Biochemist: A cysteine stands out at this site, the first in a Cys-Cys-Leu-Cys stretch of our target, a bacterial thioredoxin family protein. We start from a 93-residue minibinder.

Target: MFLYSRTGCCLCEGLEQRLRDLNLEQDIHPLTLVVVDIDSSDCSAPLRAQYDLEVPVLVLEDTELPRVSPRLSGDGLRHWLQRVCATVCAKEPGSD

Starting binder: GPSREEYIAFFERMIREAEEQGLDEEAERLKEIQKSFSPAEFAVAGFEIIEEKPGKIDKEIAKEVLRKLIYFYRNNPEEAAYYRKKIAEIEAQ

Predicted complex (target, then binder):
């Protein structure tokens, strides 16, 4: 699971921390979190342009996840992620 | 969605409103977010001010904050509905 983020964005950094607090390293289906800083020299110009106005954005297997409510954390966030990820995995890639 | 120029104007309106209402700490927080140009963070922070300081922010500016959040949460129907309800509450005042 990718988190597209910007250094210095507290909403981005807060979401990252709330996701890490879920202990995603556990055997709950492999939600490995990879954070991508869109302002890094490693980020392509098209990708930076895509997320410049939208960060933070979560992507699972090339599908954008619904944006996380800023009020969710702990078990509520875990349950929401389980629902959302199940819904995304149930769709064909590239669905409208 | 809103252009970069539209976000710049939105940030300036909300910061000016916070300053005019004497919300100096809140205005400084918004200015820091403005520097990093993080529109989603700005809209969330703006909504937090509206909720923490009820009645302080001009109704039209508060609705603008909520419309930005409806846009950002367009793929999260429950969250978008929450912000639409907040607009309805403002309009009923």
């Amino acid at each position: 699971m990718f988190l597209y983020s910007r250094t210095g964005c507290c909403l981005c950094e807060g979401l990252e921390q709330r996701l890490r607090d879920l202990n995603l390293e556990q055997d709950i289906h492999p939600l490995t979190l990879v954070v991508v800083d869109i302002d890094s020299s490693d980020c392509s110009a098209p990708l930076r342009a895509q997320y410049d106005l939208e960060v933070p954005v979560l992507v699972l297997e090339d599908t954008e996840l619904p944006r996380v409510s800023p009020r969710l954390s702990g078990d509520g966030l875990r349950h929401w992620l389980q629902r959302v990820c199940a819904t995304v995995c149930a769709k064909e890639p590239g669905s409208d | 969605g809103p252009s970069r120029e539209e976000y710049i104007a939105f940030f300036e309106r909300m910061i000016r409103e916070a300053e005019e209402q004497g919300l100096d700490e809140e205005a400084e927080r918004l200015k820091e977010i403005q520097k990093s140009f993080s529109p989603a963070e700005f809209a969330v922070a703006g909504f937090e001010i509206i909720e923490e300081k009820p009645g302080k922010i001009d109704k039209e500016i508060a609705k603008e904050v909520l419309r930005k959040l409806i846009y950002f949460y367009r793929n999260n129907p429950e969250e978008a509905a929450y912000y639409r309800k907040k607009i309805a509450e403002i309009e009923a005042q």

How do they meet?

Structural biologist: The binder covers the target's Cys9 to Leu11, the patch from Asp52 to Glu54, and a loop from Leu65 to Arg71. All structures and effects on binding here come from a prediction model, not from laboratory measurement.

Biochemist: What does the binder edit Gln34Ala do?

Structural biologist: It scores level with the parent sequence, meaning the best design so far, and is not kept. Neither side chain at this helix 2 position touches the target consistently, so trimming it probably matters little, although binder Pro39 loses contact with target Leu53.

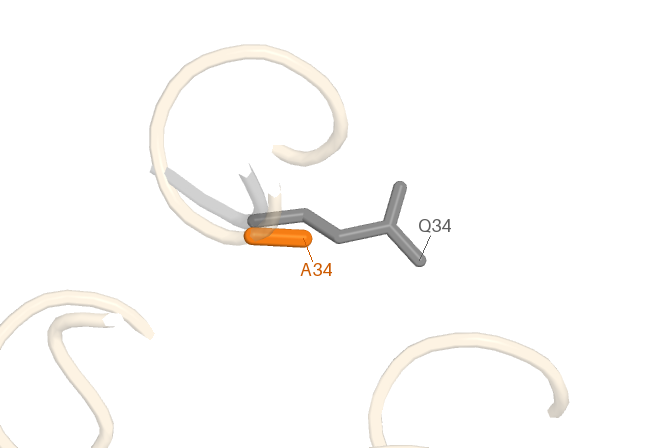
Gln34Ala, with the old side chain gray and the new one orange; target residues, blue in close-ups, are too distant to appear here. In every panel, a dashed line is a polar contact in that particular model; some don't hold up in repeat predictions, and the text doesn't count them.

Biochemist: And Glu79Leu, in helix 5?

Structural biologist: That is predicted to impair binding. The binder's glutamate rests against target Ser69, hydrogen-bonds to it and forms a salt bridge with target Arg71. Leucine keeps only the packing, which suggests that this spot rewards polar chemistry. Binder Glu51 picks up Arg71, apparently without making up the loss.

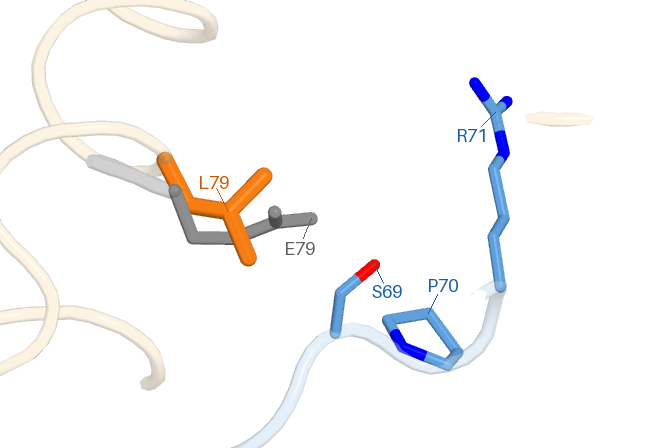
Glu79Leu beside target Ser69, Pro70 and Arg71.

Biochemist: What about Ala40Gly/Glu79Asp?

Structural biologist: The pair is inferior by the score. Aspartate preserves the glutamate's contacts, while glycine in helix 3 gives up the alanine's faint contacts with target Val55, Pro56 and Arg67. Binder Tyr71 and Tyr73 also lose hydrogen bonds to the target. Glycine may loosen the helix, or the shorter acid may fit less well; this design cannot separate the two.

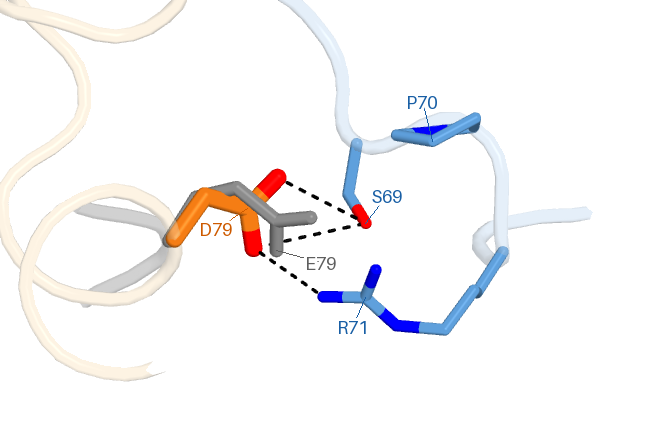
Glu79Asp with target Ser69, Pro70 and Arg71.

Biochemist: How does Glu41Lys fare?

Structural biologist: It is expected to reduce affinity sharply. In helix 3, the binder's glutamate lies against target Cys9, Cys10 and Leu11 and hydrogen-bonds to the Cys10 backbone. Lysine loses that bond and the Cys9 contact, and binder Phe37 loses its backbone bond to target Arg6. A long, positive side chain seems poorly accommodated beside the cysteines.

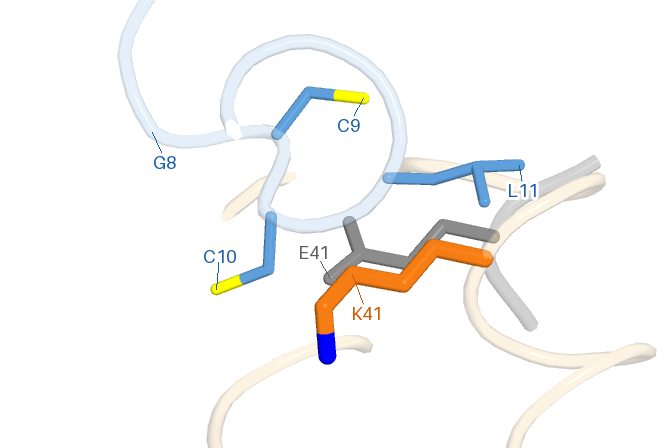
Glu41Lys near target Gly8, Cys9, Cys10 and Leu11.

Biochemist: What happens with Ser36Asp/Tyr83Leu?

Structural biologist: It scores below the parent sequence. Binder loop residue 36 only grazes target Arg6 and Gly8, as serine or aspartate. In helix 5, leucine loses the tyrosine's light touch on target Pro70 and Arg71, and binder Glu79 stops packing against target Ser69. These small shifts do not clearly explain the result.

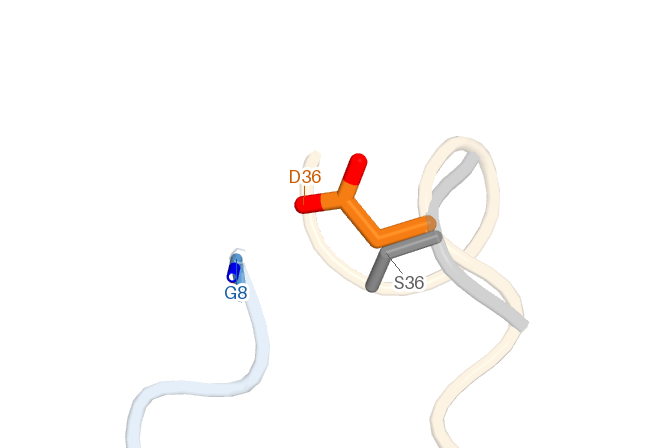
Ser36Asp next to target Gly8.

Biochemist: And Arg4Asn/Arg74Lys?

Structural biologist: Together they are predicted to diminish binding. Binder Arg4 in helix 1 pairs with target Asp52, and binder Arg74 in a loop pairs with target Glu54. Both salt bridges vanish, even though lysine keeps the charge. Binder Phe37 and Ser38 also lose contacts with target Arg6 and Cys9, so the bridges themselves may not be the cause.

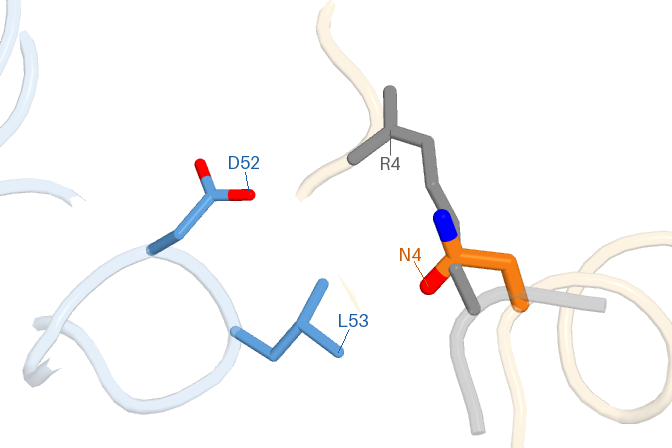
Arg4Asn with target Asp52 and Leu53.

Biochemist: Where does Phe37Trp/Glu79Ala land?

Structural biologist: Below the parent sequence by the score. In the binder's loop, tryptophan keeps the phenylalanine's backbone bond to target Arg6 and its packing on target Leu53, and adds a hydrogen bond to target Asp52. Alanine, however, no longer reaches target Ser69 or Arg71. That loss is a plausible cause, but the tryptophan's own effect is unresolved.

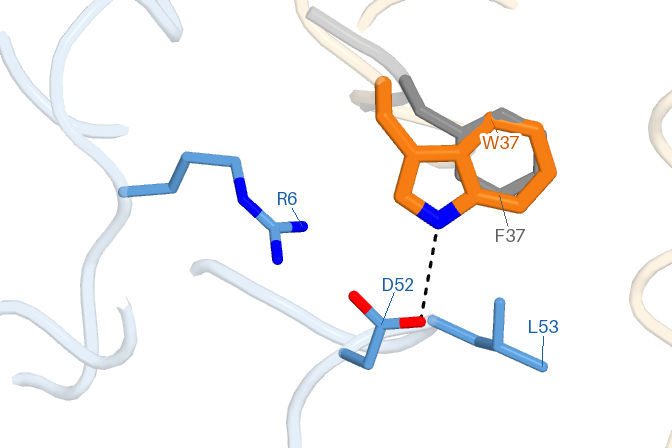
Phe37Trp among target Arg6, Asp52 and Leu53.

Biochemist: What of Pro39Trp/Ala40Phe, in helix 3?

Structural biologist: This design is expected to reduce affinity. Tryptophan sits against target Leu53 as proline does, and phenylalanine turns the alanine's glancing contacts into packing on target Leu11, Pro56 and Arg67. Yet binder Phe37 comes away from target Arg6 and Leu53, and binder Glu41 from target Cys9. The added bulk may displace its neighbors.

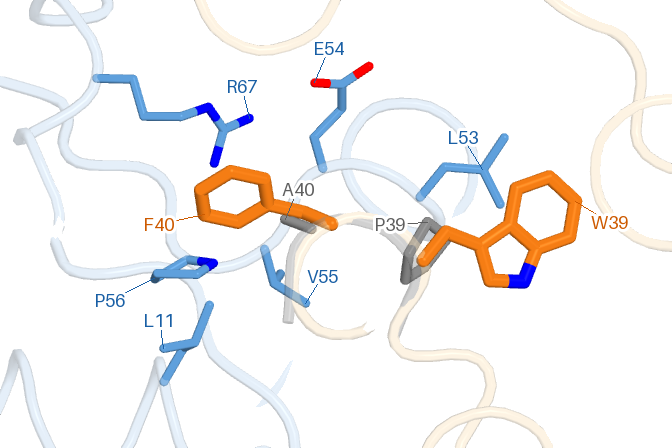
Pro39Trp/Ala40Phe facing target Leu11, Leu53, Pro56 and Arg67.

Biochemist: And Asn76Val/Glu79Val?

Structural biologist: It scores far below the parent sequence. The binder's loop asparagine hydrogen-bonds to the backbone of target Arg67, whereas valine merely leans on target Pro66 and Arg67. Val79 has no stable contact, and binder Tyr73 lets go of target Val68. Hydrocarbon side chains cannot hydrogen-bond, which probably leaves polar groups on this target loop without partners.

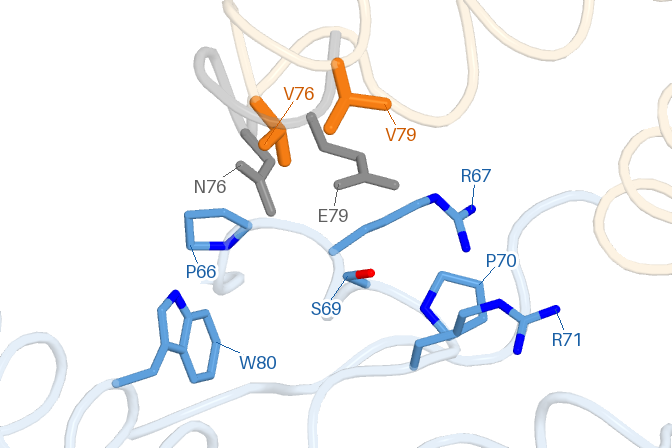
Asn76Val/Glu79Val along target Pro66, Arg67, Ser69 and Arg71.

Biochemist: How about Glu41Trp/Glu79Thr?

Structural biologist: The pair is predicted to impair binding severely, and the binder docks differently. Tryptophan leaves the target's cysteines, lies against its Leu11, Pro56, Arg67, Val68 and Pro70, and hydrogen-bonds to its backbone at Glu54 and Pro56. Threonine loses the glutamate's hold on target Ser69 and Arg71. The large ring may not fit the original arrangement, though either edit could contribute.

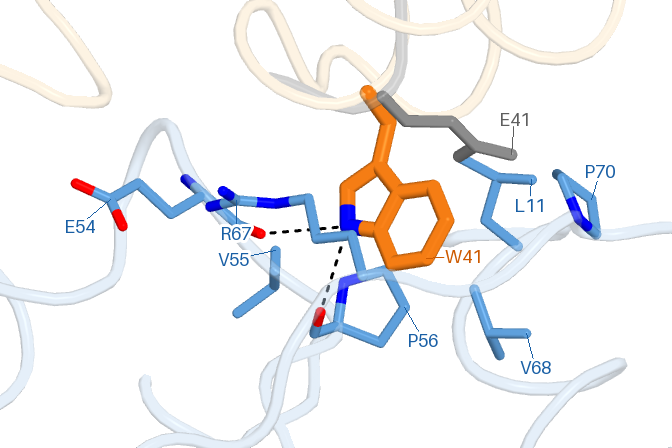
Glu41Trp near target Leu11, Pro56, Arg67 and Pro70, with the old binder laid onto the new pose.

Biochemist: What does Tyr73Met/Tyr83Asp give?

Structural biologist: A design that is greatly inferior by the score. Binder Tyr73 in helix 4 normally lies along target Arg67 to Pro70 and hydrogen-bonds to the Val68 backbone, while binder Tyr83 just brushes target Pro70 and Arg71. The model cannot place the variant reliably, so its contacts are unknown. Losing the flat ring at 73 is one possible reason.

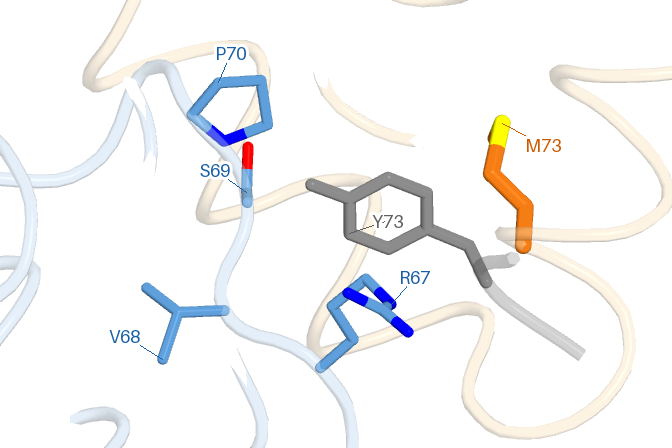
Tyr73Met by target Arg67 to Pro70, with the variant laid onto the earlier design's pose.

Biochemist: And Arg4Lys/Glu79Lys?

Structural biologist: That is predicted to diminish binding greatly, again with no trustworthy placement. The original binder residues form salt bridges with target Asp52 and Arg71, respectively. Lys4 keeps its charge, but Lys79 would put a positive group near the target's arginine. Repulsion is a reasonable guess, without a dependable structure to confirm it.

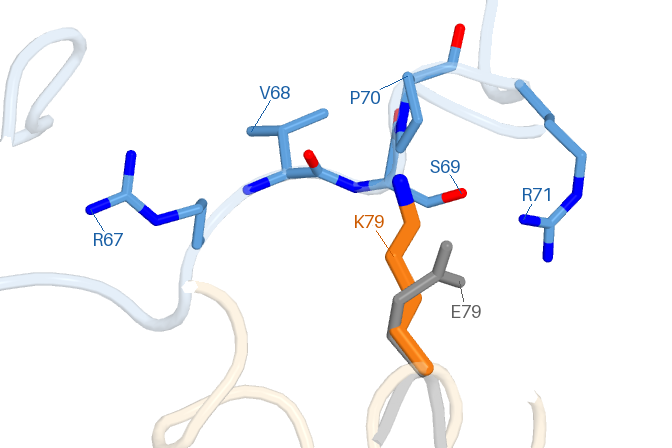
Glu79Lys near target Ser69 and Arg71, with the variant laid onto the earlier design's pose.

Biochemist: What about Glu41Ala?

Structural biologist: It is predicted to boost binding, and becomes the new parent sequence. Alanine gives up the glutamate's contacts with target Cys9 and Cys10, retaining only Leu11. In exchange, binder Ile33 meets target Cys10, and binder Ser36 packs against target Gly8 and hydrogen-bonds to its backbone. A small side chain seems to let the neighbors settle closer, which also fits the lysine and tryptophan results.

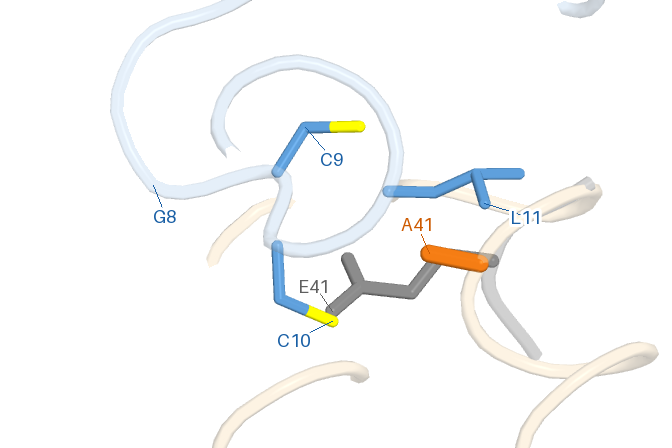
Glu41Ala beside target Gly8, Cys9, Cys10 and Leu11.

Biochemist: With Ala41 in place, what does Arg74Asn do?

Structural biologist: Expected affinity is essentially unchanged, so the parent sequence stays. The binder's arginine bridges to target Glu54 but also sits near the positive target Arg67. Asparagine engages neither, so losing an attraction and a repulsion may roughly cancel.

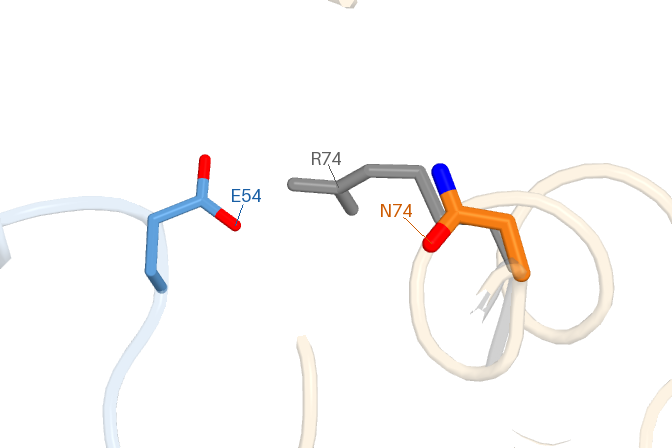
Arg74Asn with target Glu54.

Biochemist: And Arg4Thr/Phe72Met?

Structural biologist: It scores about the same as the parent sequence and is not adopted. Threonine drops the bridge to target Asp52 and only skims target Leu53. In helix 4, methionine keeps the phenylalanine's packing and backbone bond with target Arg67, while binder Tyr71 loses its bond to target Glu54. Neither the bridge nor the ring at 72 looks essential here.

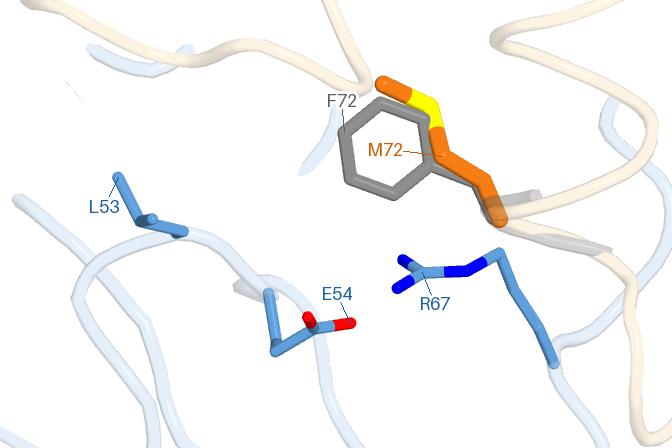
Phe72Met with target Leu53, Glu54 and Arg67.

Biochemist: How does Tyr73Gln compare?

Structural biologist: It is inferior by the score. Glutamine retains the hydrogen bond to the target's Val68 backbone and the contact with its Arg67, but loses its Pro70. Binder Phe72 also separates from target Arg67. Aromatic rings stack well on proline, so the ring probably matters more than the hydrogen bond.

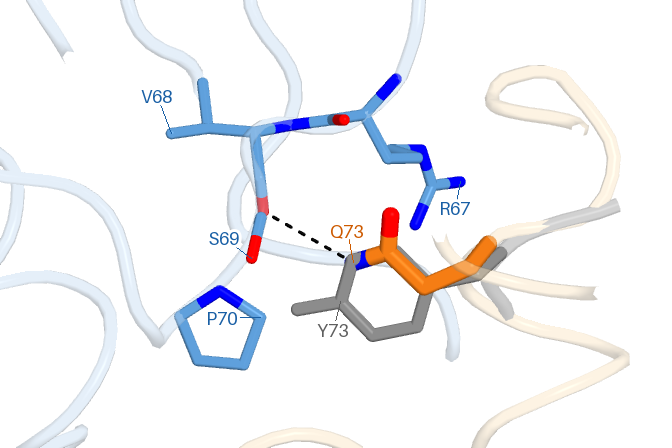
Tyr73Gln along target Arg67, Val68, Ser69 and Pro70.

Biochemist: And Phe72Leu/Tyr73Phe?

Structural biologist: This pair is expected to enhance affinity and is carried forward. Leucine keeps the backbone bond to target Arg67 but no longer packs there. Phe73 still covers target Arg67 and Pro70, without the tyrosine's bond to target Val68. Elsewhere, binder Ser36 gains contacts with target Thr7 and Cys9, and binder Arg4 with target Leu53. The result fits the ring being what counts at 73, though neither edit can be credited alone.

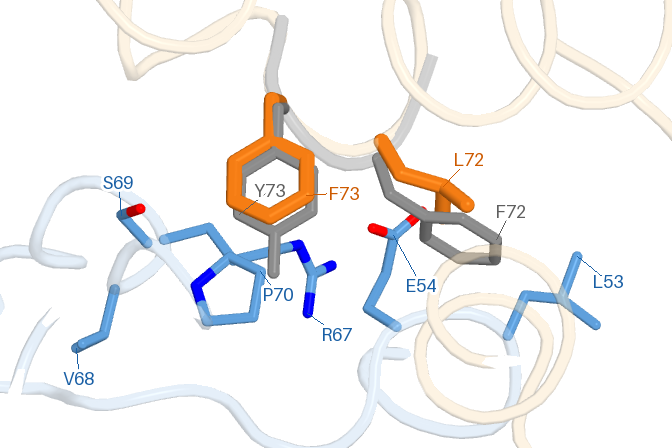
Phe72Leu/Tyr73Phe with target Glu54, Arg67, Val68 and Pro70.

Biochemist: Which design is best overall?

Structural biologist: The one carrying Glu41Ala/Phe72Leu/Tyr73Phe. It scores far above the starting binder, and its interface is predicted with confidence.

Final binder: GPSREEYIAFFERMIREAEEQGLDEEAERLKEIQKSFSPAAFAVAGFEIIEEKPGKIDKEIAKEVLRKLIYLFRNNPEEAAYYRKKIAEIEAQ

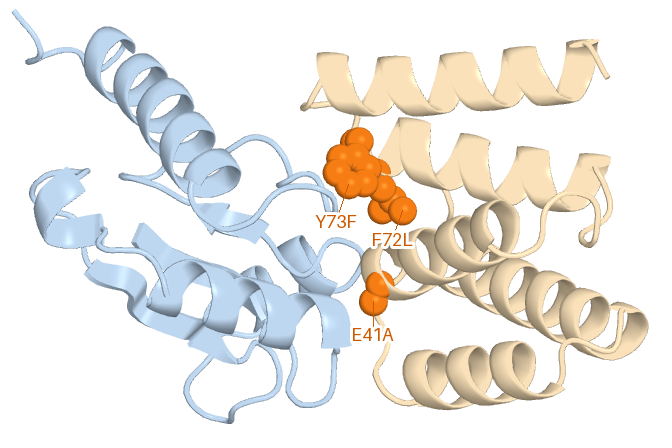
The final complex, with the target pale blue, the binder pale orange and side chains that differ from the start as orange spheres.

Biochemist: So what does this target want from a binder?

Structural biologist: Near the target's cysteines, the predictions favor a close fit: a small side chain at binder position 41 against target Leu11, with binder Ile33, Ser36 and Ser38 lining target Thr7 to Cys10. Binder Tyr7, Phe37 and Pro39 provide a nonpolar surface for target Leu53.

Along the target's long loop, they favor an aromatic ring at binder position 73 over target Arg67 and Pro70, binder Asn75 and Asn76 hydrogen-bonding to the target backbone, and binder Glu79 meeting target Ser69 and Arg71. Binder position 72 bonds through its backbone and accepts several hydrophobic side chains. The salt bridges from binder Arg4 and Arg74 each appear dispensable with Ala41 present.

The predictions argue against long or bulky residues at binder position 41, losing the ring at 73, and removing or reversing the charge at 79. Large rings at both 39 and 40 are also disfavored, as is valine at both 76 and 79.